A nanobody against the DNA lyase Nei2

This site on Nei2, a DNA-(apurinic or apyrimidinic site) lyase, is built largely from loops. It mixes charged arginines, nonpolar side chains and exposed backbone, so a binder must cover the greasy patches without leaving polar groups buried and unpaired.

Target sequence: MPEGDTVFHTAAALRAALEGKTLTRCDVRVPRYATVDLSGAVVDEVLSRGKHLFIRAGSASIHSHLKMEGAWRIGHTKVAPHRIRIVLETADTRAIGIDLGILEVLDRGTDMDAVAYLGPDLLGPDWEPRVAADNLAADPDRPLAQALLDQRVMAGVGNVYCNELCFVFGRLPTAPVGTLKDPLRVVQRARDMLWLNRSRWNRTTTGDTRNGRQLWVYGRAGEPCRRCGTLIQTDRGGERVTYWCPVCQTAS

Starting nanobody (VHH): EVQLVESGGRLVRTGGSLRLSCAASGRTSSIDVMGWFRQAPGKEREVVAAINWESGVTWHADFVKGRFTISRDNAKNTVYLQMNSLKPEDTAVYYCAAIILDSDKRGYDYWGQGTQVTVSS

This is the structural model for those sequences.
Amino acid sequence: MPEGDTVFHTAAALRAALEGKTLTRCDVRVPRYATVDLSGAVVDEVLSRGKHLFIRAGSASIHSHLKMEGAWRIGHTKVAPHRIRIVLETADTRAIGIDLGILEVLDRGTDMDAVAYLGPDLLGPDWEPRVAADNLAADPDRPLAQALLDQRVMAGVGNVYCNELCFVFGRLPTAPVGTLKDPLRVVQRARDMLWLNRSRWNRTTTGDTRNGRQLWVYGRAGEPCRRCGTLIQTDRGGERVTYWCPVCQTAS
Amino acid sequence: EVQLVESGGRLVRTGGSLRLSCAASGRTSSIDVMGWFRQAPGKEREVVAAINWESGVTWHADFVKGRFTISRDNAKNTVYLQMNSLKPEDTAVYYCAAIILDSDKRGYDYWGQGTQVTVSS
């Protein structure tokens, strides 16, 4: 599940592979962009904003979002051709975008307009915890999970971190956001969690990196809560799956 | 810090009932969750039931569901385990445990000394 930490790490890997190099191949396998050819352009910047990724080359900016299933891979990876949405090559490197939920080629000068709606980026240089906290607290009746997932509140939190934050702060995902005692601590913890994991593929919220011990609640239905031993519950019937400890997490 | 003292363990017959008590003292305003555990000879300690101190929401392990009930009396700083329809396999030392607010620690922070429950055929 790609979240802001995954996208940040992906941007760093693509930067190492592409930045400063001239594209020898640019194959955008989306009908709208079938005539785009950035061969000969220099990749001069690779950056992330929340869960969005930008590869700036010449006057163009390749914008992508991984959504649920998307990935970028570097090198020659065996992937079913229909899953490949974009191929970028330089003299010595190859990067492919796989199952990208959003893929577009924008004018470089206005590419940030695509993400102008985002709240403060948890992993960005412009992180503003007090702004994020005010955004989080703005509608006190709103369910906490909905507020945490809202990229206008703060950018980078997806469903894994959303469920983990609800556990850490002792609230059900459905609890009103107004029941939080300290919204600033919540957004600061979200930042700390993503920051810890910004260079990892196997994220941990528990601080334990061993397999099967990385997460408090996410993906752990029927397993003992690491705090109290109560079996973790799940609801798969909503728009997004939720996981919680019914004893440690309260409605208010 | 919190001190926990269990009481009420004794010998009972199969099918009988027993109520365990756990009195908390010290910084009891910091209690977040209380739990009951048991350990039979030669076996690992296992969670029996848990309760959120403030909300009163409870959880019970499947092997005791319908037979055991955790409850609390906040005025007395006491948690209870009502044990009905007792079976010989319920024979164990029963422990009370507490998690305090704002603990980053995994598992329970404070433990009682235990009380022996023995169920005879």
């Amino acid at each position: 599940m790609p979240e802001g930490d995954t996208v940040f790490h992906t941007a760093a890997a693509l930067r190492a592979a592409l930045e400063g190099k001239t594209l020898t191949r640019c194959d955008v396998r989306v009908p709208r962009y079938a005539t785009v050819d950035l061969s000969g352009a220099v990749v001069d910047e690779v950056l992330s904003r929340g869960k969005h990724l930008f590869i700036r080359a010449g006057s163009a900016s390749i914008h992508s979002h991984l959504k649920m299933e998307g990935a970028w891979r570097i090198g020659h990876t065996k992937v079913a051709p229909h899953r490949i949405r974009i191929v970028l090559e330089t003299a010595d490197t190859r990067a492919i975008g796989i199952d990208l939920g959003i893929l577009e080629v924008l004018d470089r000068g206005t590419d940030m307009d695509a993400v102008a709606y985002l709240g403060p980026d948890l992993l960005g240089p412009d992180w503003e915890p007090r702004v994020a906290a005010d955004n989080l607290a703005a509608d006190p009746d709103r369910p906490l999970a909905q507020a945490l997932l809202d990229q206008r509140v703060m950018a980078g939190v997806g469903n894994v971190y959303c469920n983990e934050l609800c556990f850490v702060f002792g609230r059900l995902p459905t609890a009103p956001v107004g029941t939080l005692k300290d919204p600033l601590r919540v957004v600061q913890r979200a930042r700390d969690m993503l920051w810890l994991n910004r260079s990892r593929w196997n994220r941990t919220t528990t601080g334990d990196t061993r397999n099967g011990r990385q997460l408090w609640v996410y993906g752990r239905a029927g397993e003992p809560c690491r705090r109290c031993g109560t079996l973790i519950q799940t609801d798969r019937g909503g728009e997004r799956v939720t996981y919680w400890c019914p004893v440690c997490q309260t409605a208010s | 810090e919190v001190q926990l003292v269990e009481s009420g363990g004794r010998l009972v017959r199969t099918g009988g009932s027993l109520r365990l008590s756990c009195a908390a003292s010290g910084r009891t305003s910091s209690i977040d969750v209380m739990g009951w555990f048991r350990q039979a000879p030669g076996k690992e300690r296992e969670v029996v039931a848990a309760i959120n101190w403030e909300s009163g929401v409870t959880w019970h392990a499947d092997f005791v569901k319908g037979r055991f009930t955790i409850s609390r009396d906040n005025a007395k700083n006491t948690v209870y385990l009502q044990m009905n329809s007792l079976k010989p396999e319920d024979t164990a030392v029963y422990y009370c445990a507490a998690i305090i607010l704002d603990s980053d620690k995994r598992g329970y922070d404070y433990w009682g000394q235990g009380t022996q429950v023995t169920v005879s055929s």

Residues are numbered sequentially along each chain, not by an antibody scheme. All structures and outcomes described here were predicted by a model and remain unverified by experiment. Each variant was built on the best design up to that point, called the working design.

1. Following mutation of Asn52 to Ser in CDR2, the nanobody was predicted to bind far more weakly. Asn52 had rested against target Val247 and hydrogen-bonded to its backbone. The variant could not be placed reliably on the target, perhaps because serine was too short to make that bond.

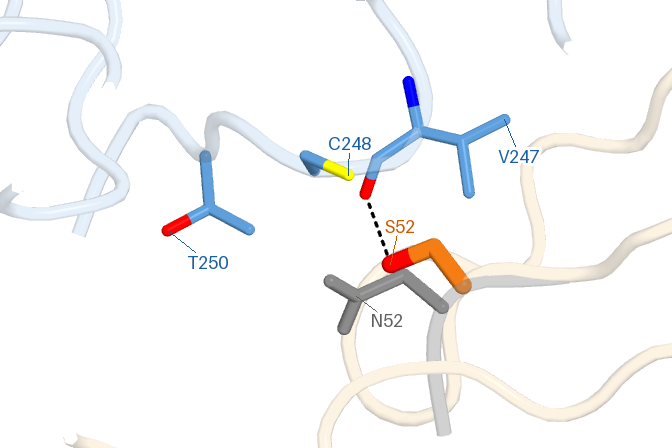
Binder Asn52 (gray) to Ser (orange), with target Val247, Cys248 and Thr250 in blue. Here and below, any dashes link polar atoms that lie close in one sampled model; a bond that most other predictions lack is treated as absent in the text.

2. As for Tyr108 to Arg in CDR3, modelled binding was much looser. The tyrosine had lain against target Cys228 and hydrogen-bonded to its backbone, whereas the variant had no dependable binding mode. A flexible cation was probably a poor substitute for a ring so near target Arg227.

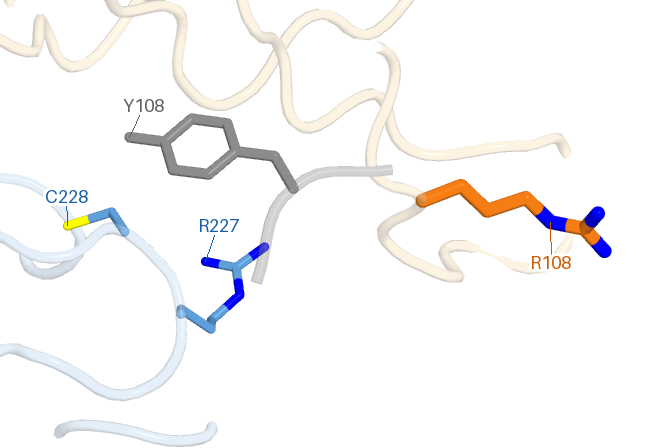
Binder Tyr108 to Arg, overlaid on the earlier pose beside target Arg227 and Cys228.

3. When the binder took on Val33 to Ala in CDR1, the result was a large predicted loss of binding. Val33 had made nonpolar contact with target Val247. No convincing complex emerged with alanine, which suggested that the two missing methyl groups filled important space.

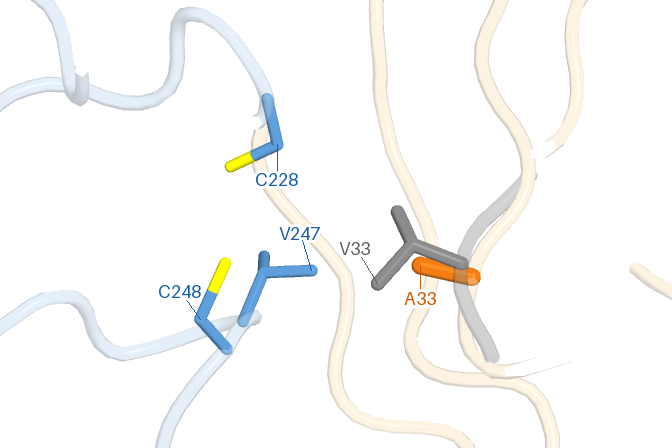
Binder Val33 to Ala, with target Cys228, Val247 and Cys248.

4. With Arg106 to Pro in CDR3, computed binding came out stronger than for the working design. Arginine had formed a hydrogen bond to target Thr206, a salt bridge with Asp208 and a contact with Trp216. Proline gave up both polar links but sat against target Trp216 and Arg226. Its ring may have stiffened the loop while covering those side chains. The mutation was carried forward.

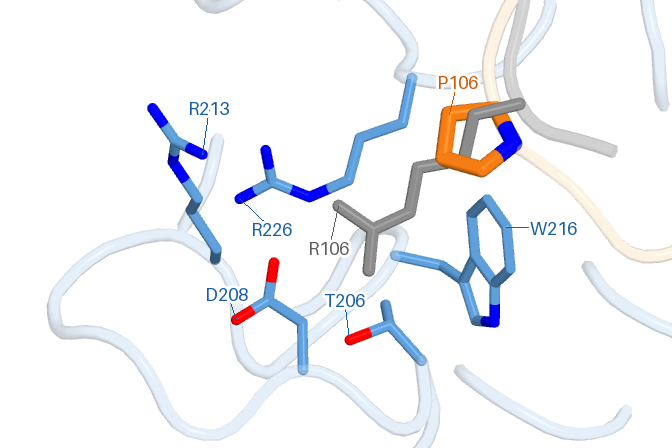
Binder Arg106 to Pro, with target Thr206, Asp208, Arg213, Trp216 and Arg226.

5. Together, Val33 to Met in CDR1 and Ser55 to Gln and Trp59 to Gln in CDR2 sharply lowered predicted affinity. Val33 had fitted against target Val247 and Cys248, Trp59 had covered target Thr230, and Ser55 had only grazed target Thr250. The variant's placement was uncertain. Crowding by methionine or loss of the aromatic ring could have contributed, but the effects were not separable.

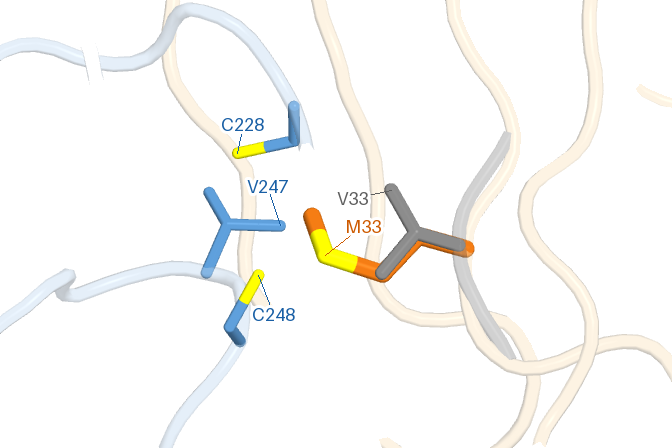
Binder Val33 to Met, overlaid on the earlier pose beside target Cys228, Val247 and Cys248.

6. Following Asn52 to Ser, now alongside Pro106, the binder was again predicted to bind far more weakly. Asn52 had still bonded to the backbone of target Val247, and serine again left the complex unresolved. The gain in CDR3 apparently could not compensate.

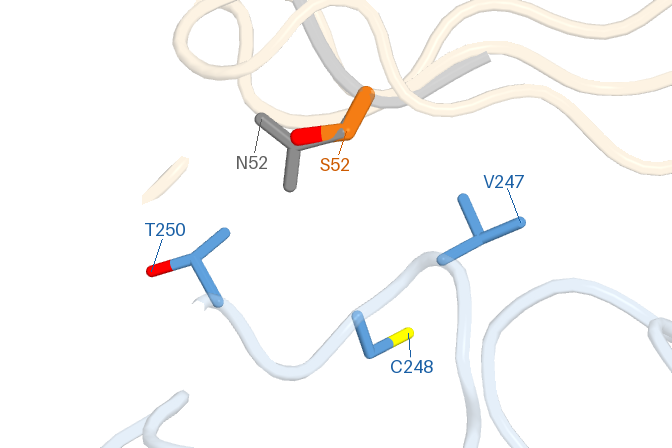
Binder Asn52 to Ser, overlaid on the earlier pose beside target Val247, Cys248 and Thr250.

7. For Ile99 to Gln in CDR3, the model indicated much looser binding. Isoleucine had nestled against target Arg227 and Cys228, while glutamine yielded no trustworthy arrangement. Burying an amide without hydrogen-bond partners was a plausible cost.

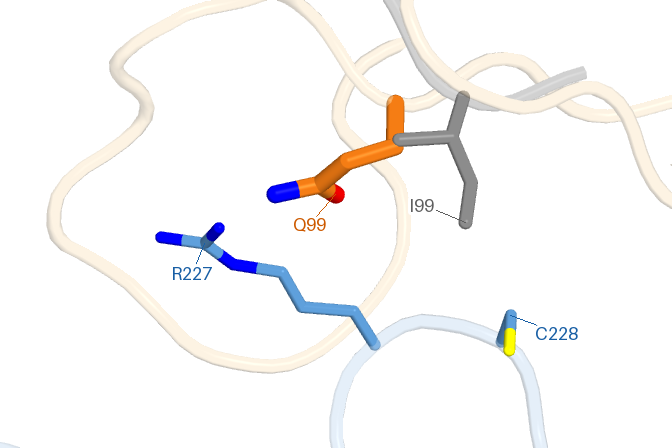
Binder Ile99 to Gln, with target Arg227 and Cys228.

8. When the binder instead took on Ile99 to Ala, the result was a predicted loss of binding, though a smaller one. Alanine only brushed target Arg227. Binder Asp32 also lost its salt bridge to target Arg227, Val33 its contact with Val247, and Tyr108 its hydrogen bond to Cys228. New contacts from binder Asn52, Glu54 and Val57 to target Cys248, Arg171 and Val247, respectively, did not make up the difference. Position 99 seemed to need both bulk and nonpolar character.

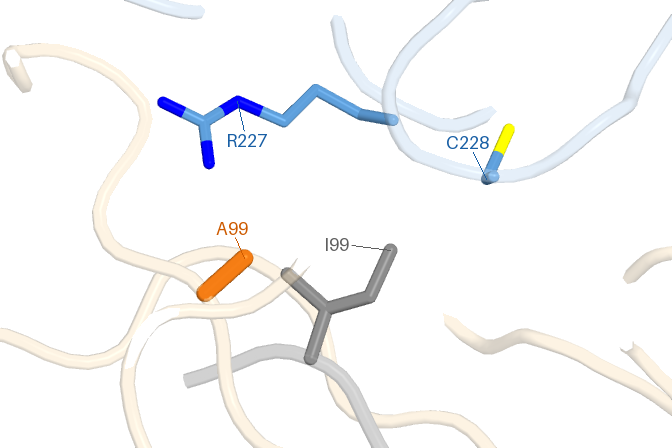
Binder Ile99 to Ala, with target Arg227 and Cys228.

9. With Gly107 to Asp in CDR3, computed binding came out far weaker than for the working design. Glycine had made a backbone-to-backbone hydrogen bond with target Arg226. The variant could not be positioned with confidence, possibly because a side chain obstructed so close an approach.

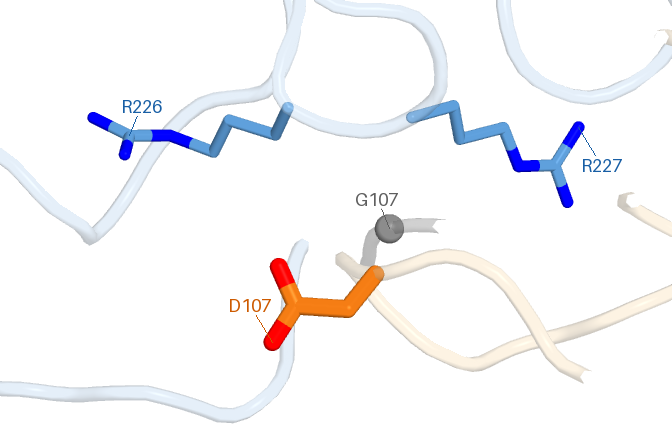
Binder Gly107 to Asp, with target Arg226 and Arg227.

10. Changing Val33 to Asp greatly lowered expected affinity. Valine's fit against target Val247 and Cys248 gave way to an ill-defined complex, and the cost of burying a charge was a likely cause. Taken with the alanine variant, this pointed to a need for a medium-sized hydrophobic residue.

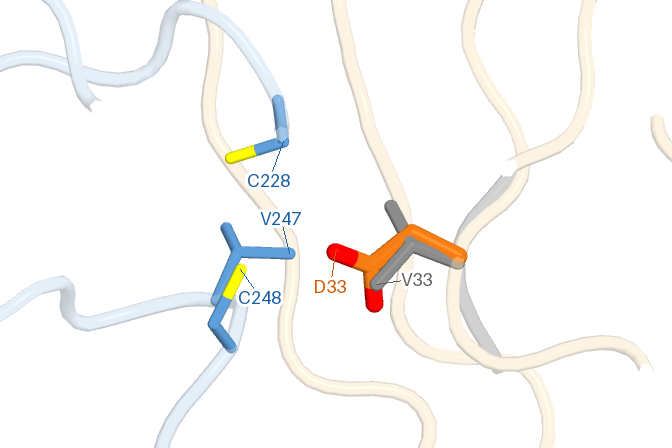
Binder Val33 to Asp, overlaid on the earlier pose beside target Cys228, Val247 and Cys248.

11. Following Asp32 to Gly in CDR1, Thr58 to Ser in CDR2 and Asp102 to Leu in CDR3, the binder was predicted to bind far more strongly. Position 32 lost its salt bridge with target Arg227 and kept no stable contact. Positions 58 and 102 skimmed target Val247 and Arg185, respectively, both before and after. The backbone of binder Ser103 replaced that of Ile100 in hydrogen-bonding to target Arg227, and Pro106 lost its contact with target Arg226. These contacts did not readily explain so large a gain, and no single mutation could be credited. All three entered the working design.

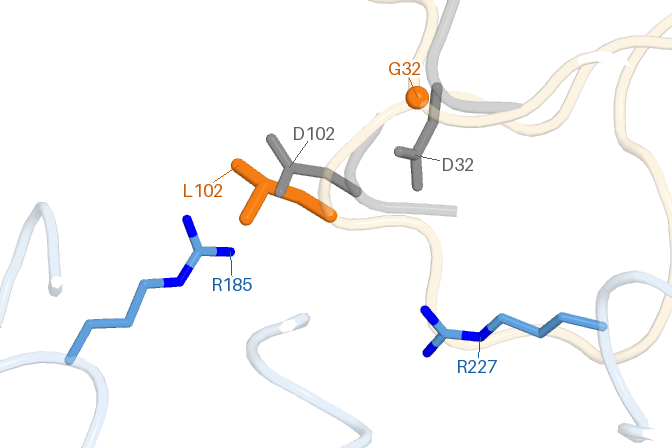
Binder Asp102 to Leu and Asp32 to Gly, with target Arg185 and Arg227.

12. As for Val33 to Ala combined with Leu102 to Asp and Lys105 to Glu in CDR3, modelled binding was much looser. Val33 had pressed against target Val247 and Cys248, while Leu102 had lightly touched target Arg185, and Lys105 target Trp216 and Arg227. No reliable complex was found. Ala33 had been damaging alone in variant 3 and might have sufficed here, although added negative charge could also have mattered.

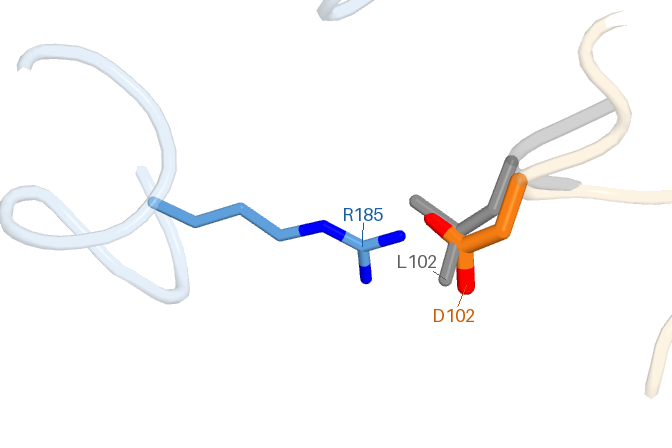
Binder Leu102 to Asp, overlaid on the earlier pose beside target Arg185.

13. When the binder took on Ser55 to Arg in CDR2, the result was a large predicted loss of binding. Serine had scarcely met target Thr250, yet the variant had no clear binding mode. So slight a contact did not explain the loss, though arginine's bulk or charge may have been unwelcome.

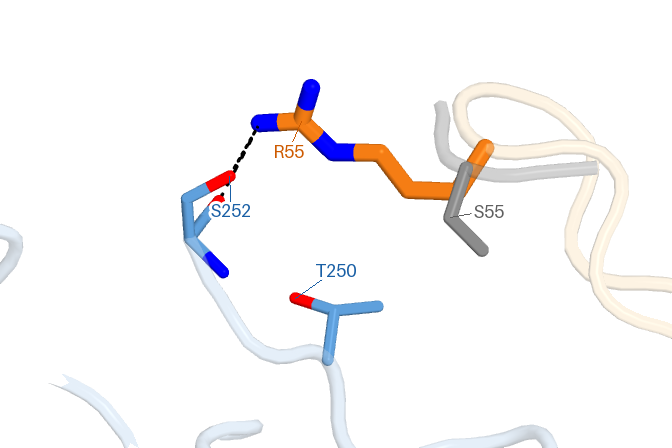
Binder Ser55 to Arg, with target Thr250 and Ser252.

14. With Ile51 to Tyr in CDR2, plus Asp104 to Trp and Gly107 to Tyr in CDR3, computed binding came out far weaker than for the working design. Ile51 had made only glancing contact with target Val247, as had Asp104 with target Arg189, Trp216 and Arg227. Gly107 had supplied the backbone bond to target Arg226. The variant's orientation was unresolved. Losing the glycine was a reasonable suspect given variant 9, but any of the three rings could have interfered.

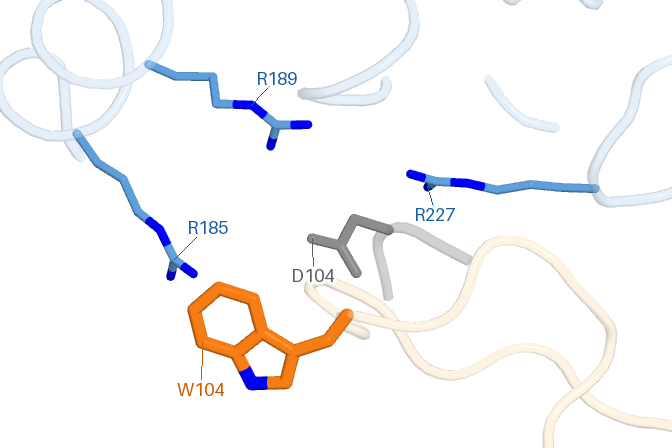
Binder Asp104 to Trp, overlaid on the earlier pose beside target Arg185, Arg189 and Arg227.

The best design overall was variant 11, carrying Asp32 to Gly, Thr58 to Ser, Asp102 to Leu and Arg106 to Pro. It was predicted to bind far better than the start, with moderate confidence in its modelled interface.

Final sequence: EVQLVESGGRLVRTGGSLRLSCAASGRTSSIGVMGWFRQAPGKEREVVAAINWESGVSWHADFVKGRFTISRDNAKNTVYLQMNSLKPEDTAVYYCAAIILLSDKPGYDYWGQGTQVTVSS

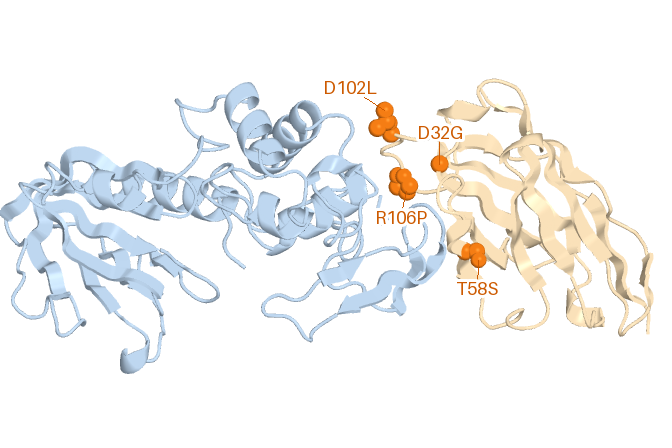
The whole final complex, with the target pale blue, the binder pale orange and side chains that differ from the start as orange spheres.

The predictions favored a binder with closely fitted nonpolar side chains: Val33 against target Val247 and Cys248, and Ile99 and aromatic Tyr108 against target Arg227 and Cys228. They also favored hydrogen bonds to the target's backbone, from Asn52 to Val247, Gly107 to Arg226 and Tyr108 to Cys228. Proline was preferred to arginine at binder position 106, beside target Trp216. Binder Val47 and Trp59 together covered target Gly229 to Leu231, though neither was tested alone. Gly32, Ser58 and Leu102 were favored as a set, and neither starting salt bridge was required. The changes to avoid were shrinking or adding polarity at binder positions 33 and 99, shortening Asn52, giving Gly107 a side chain, and placing arginine at 55 or 108.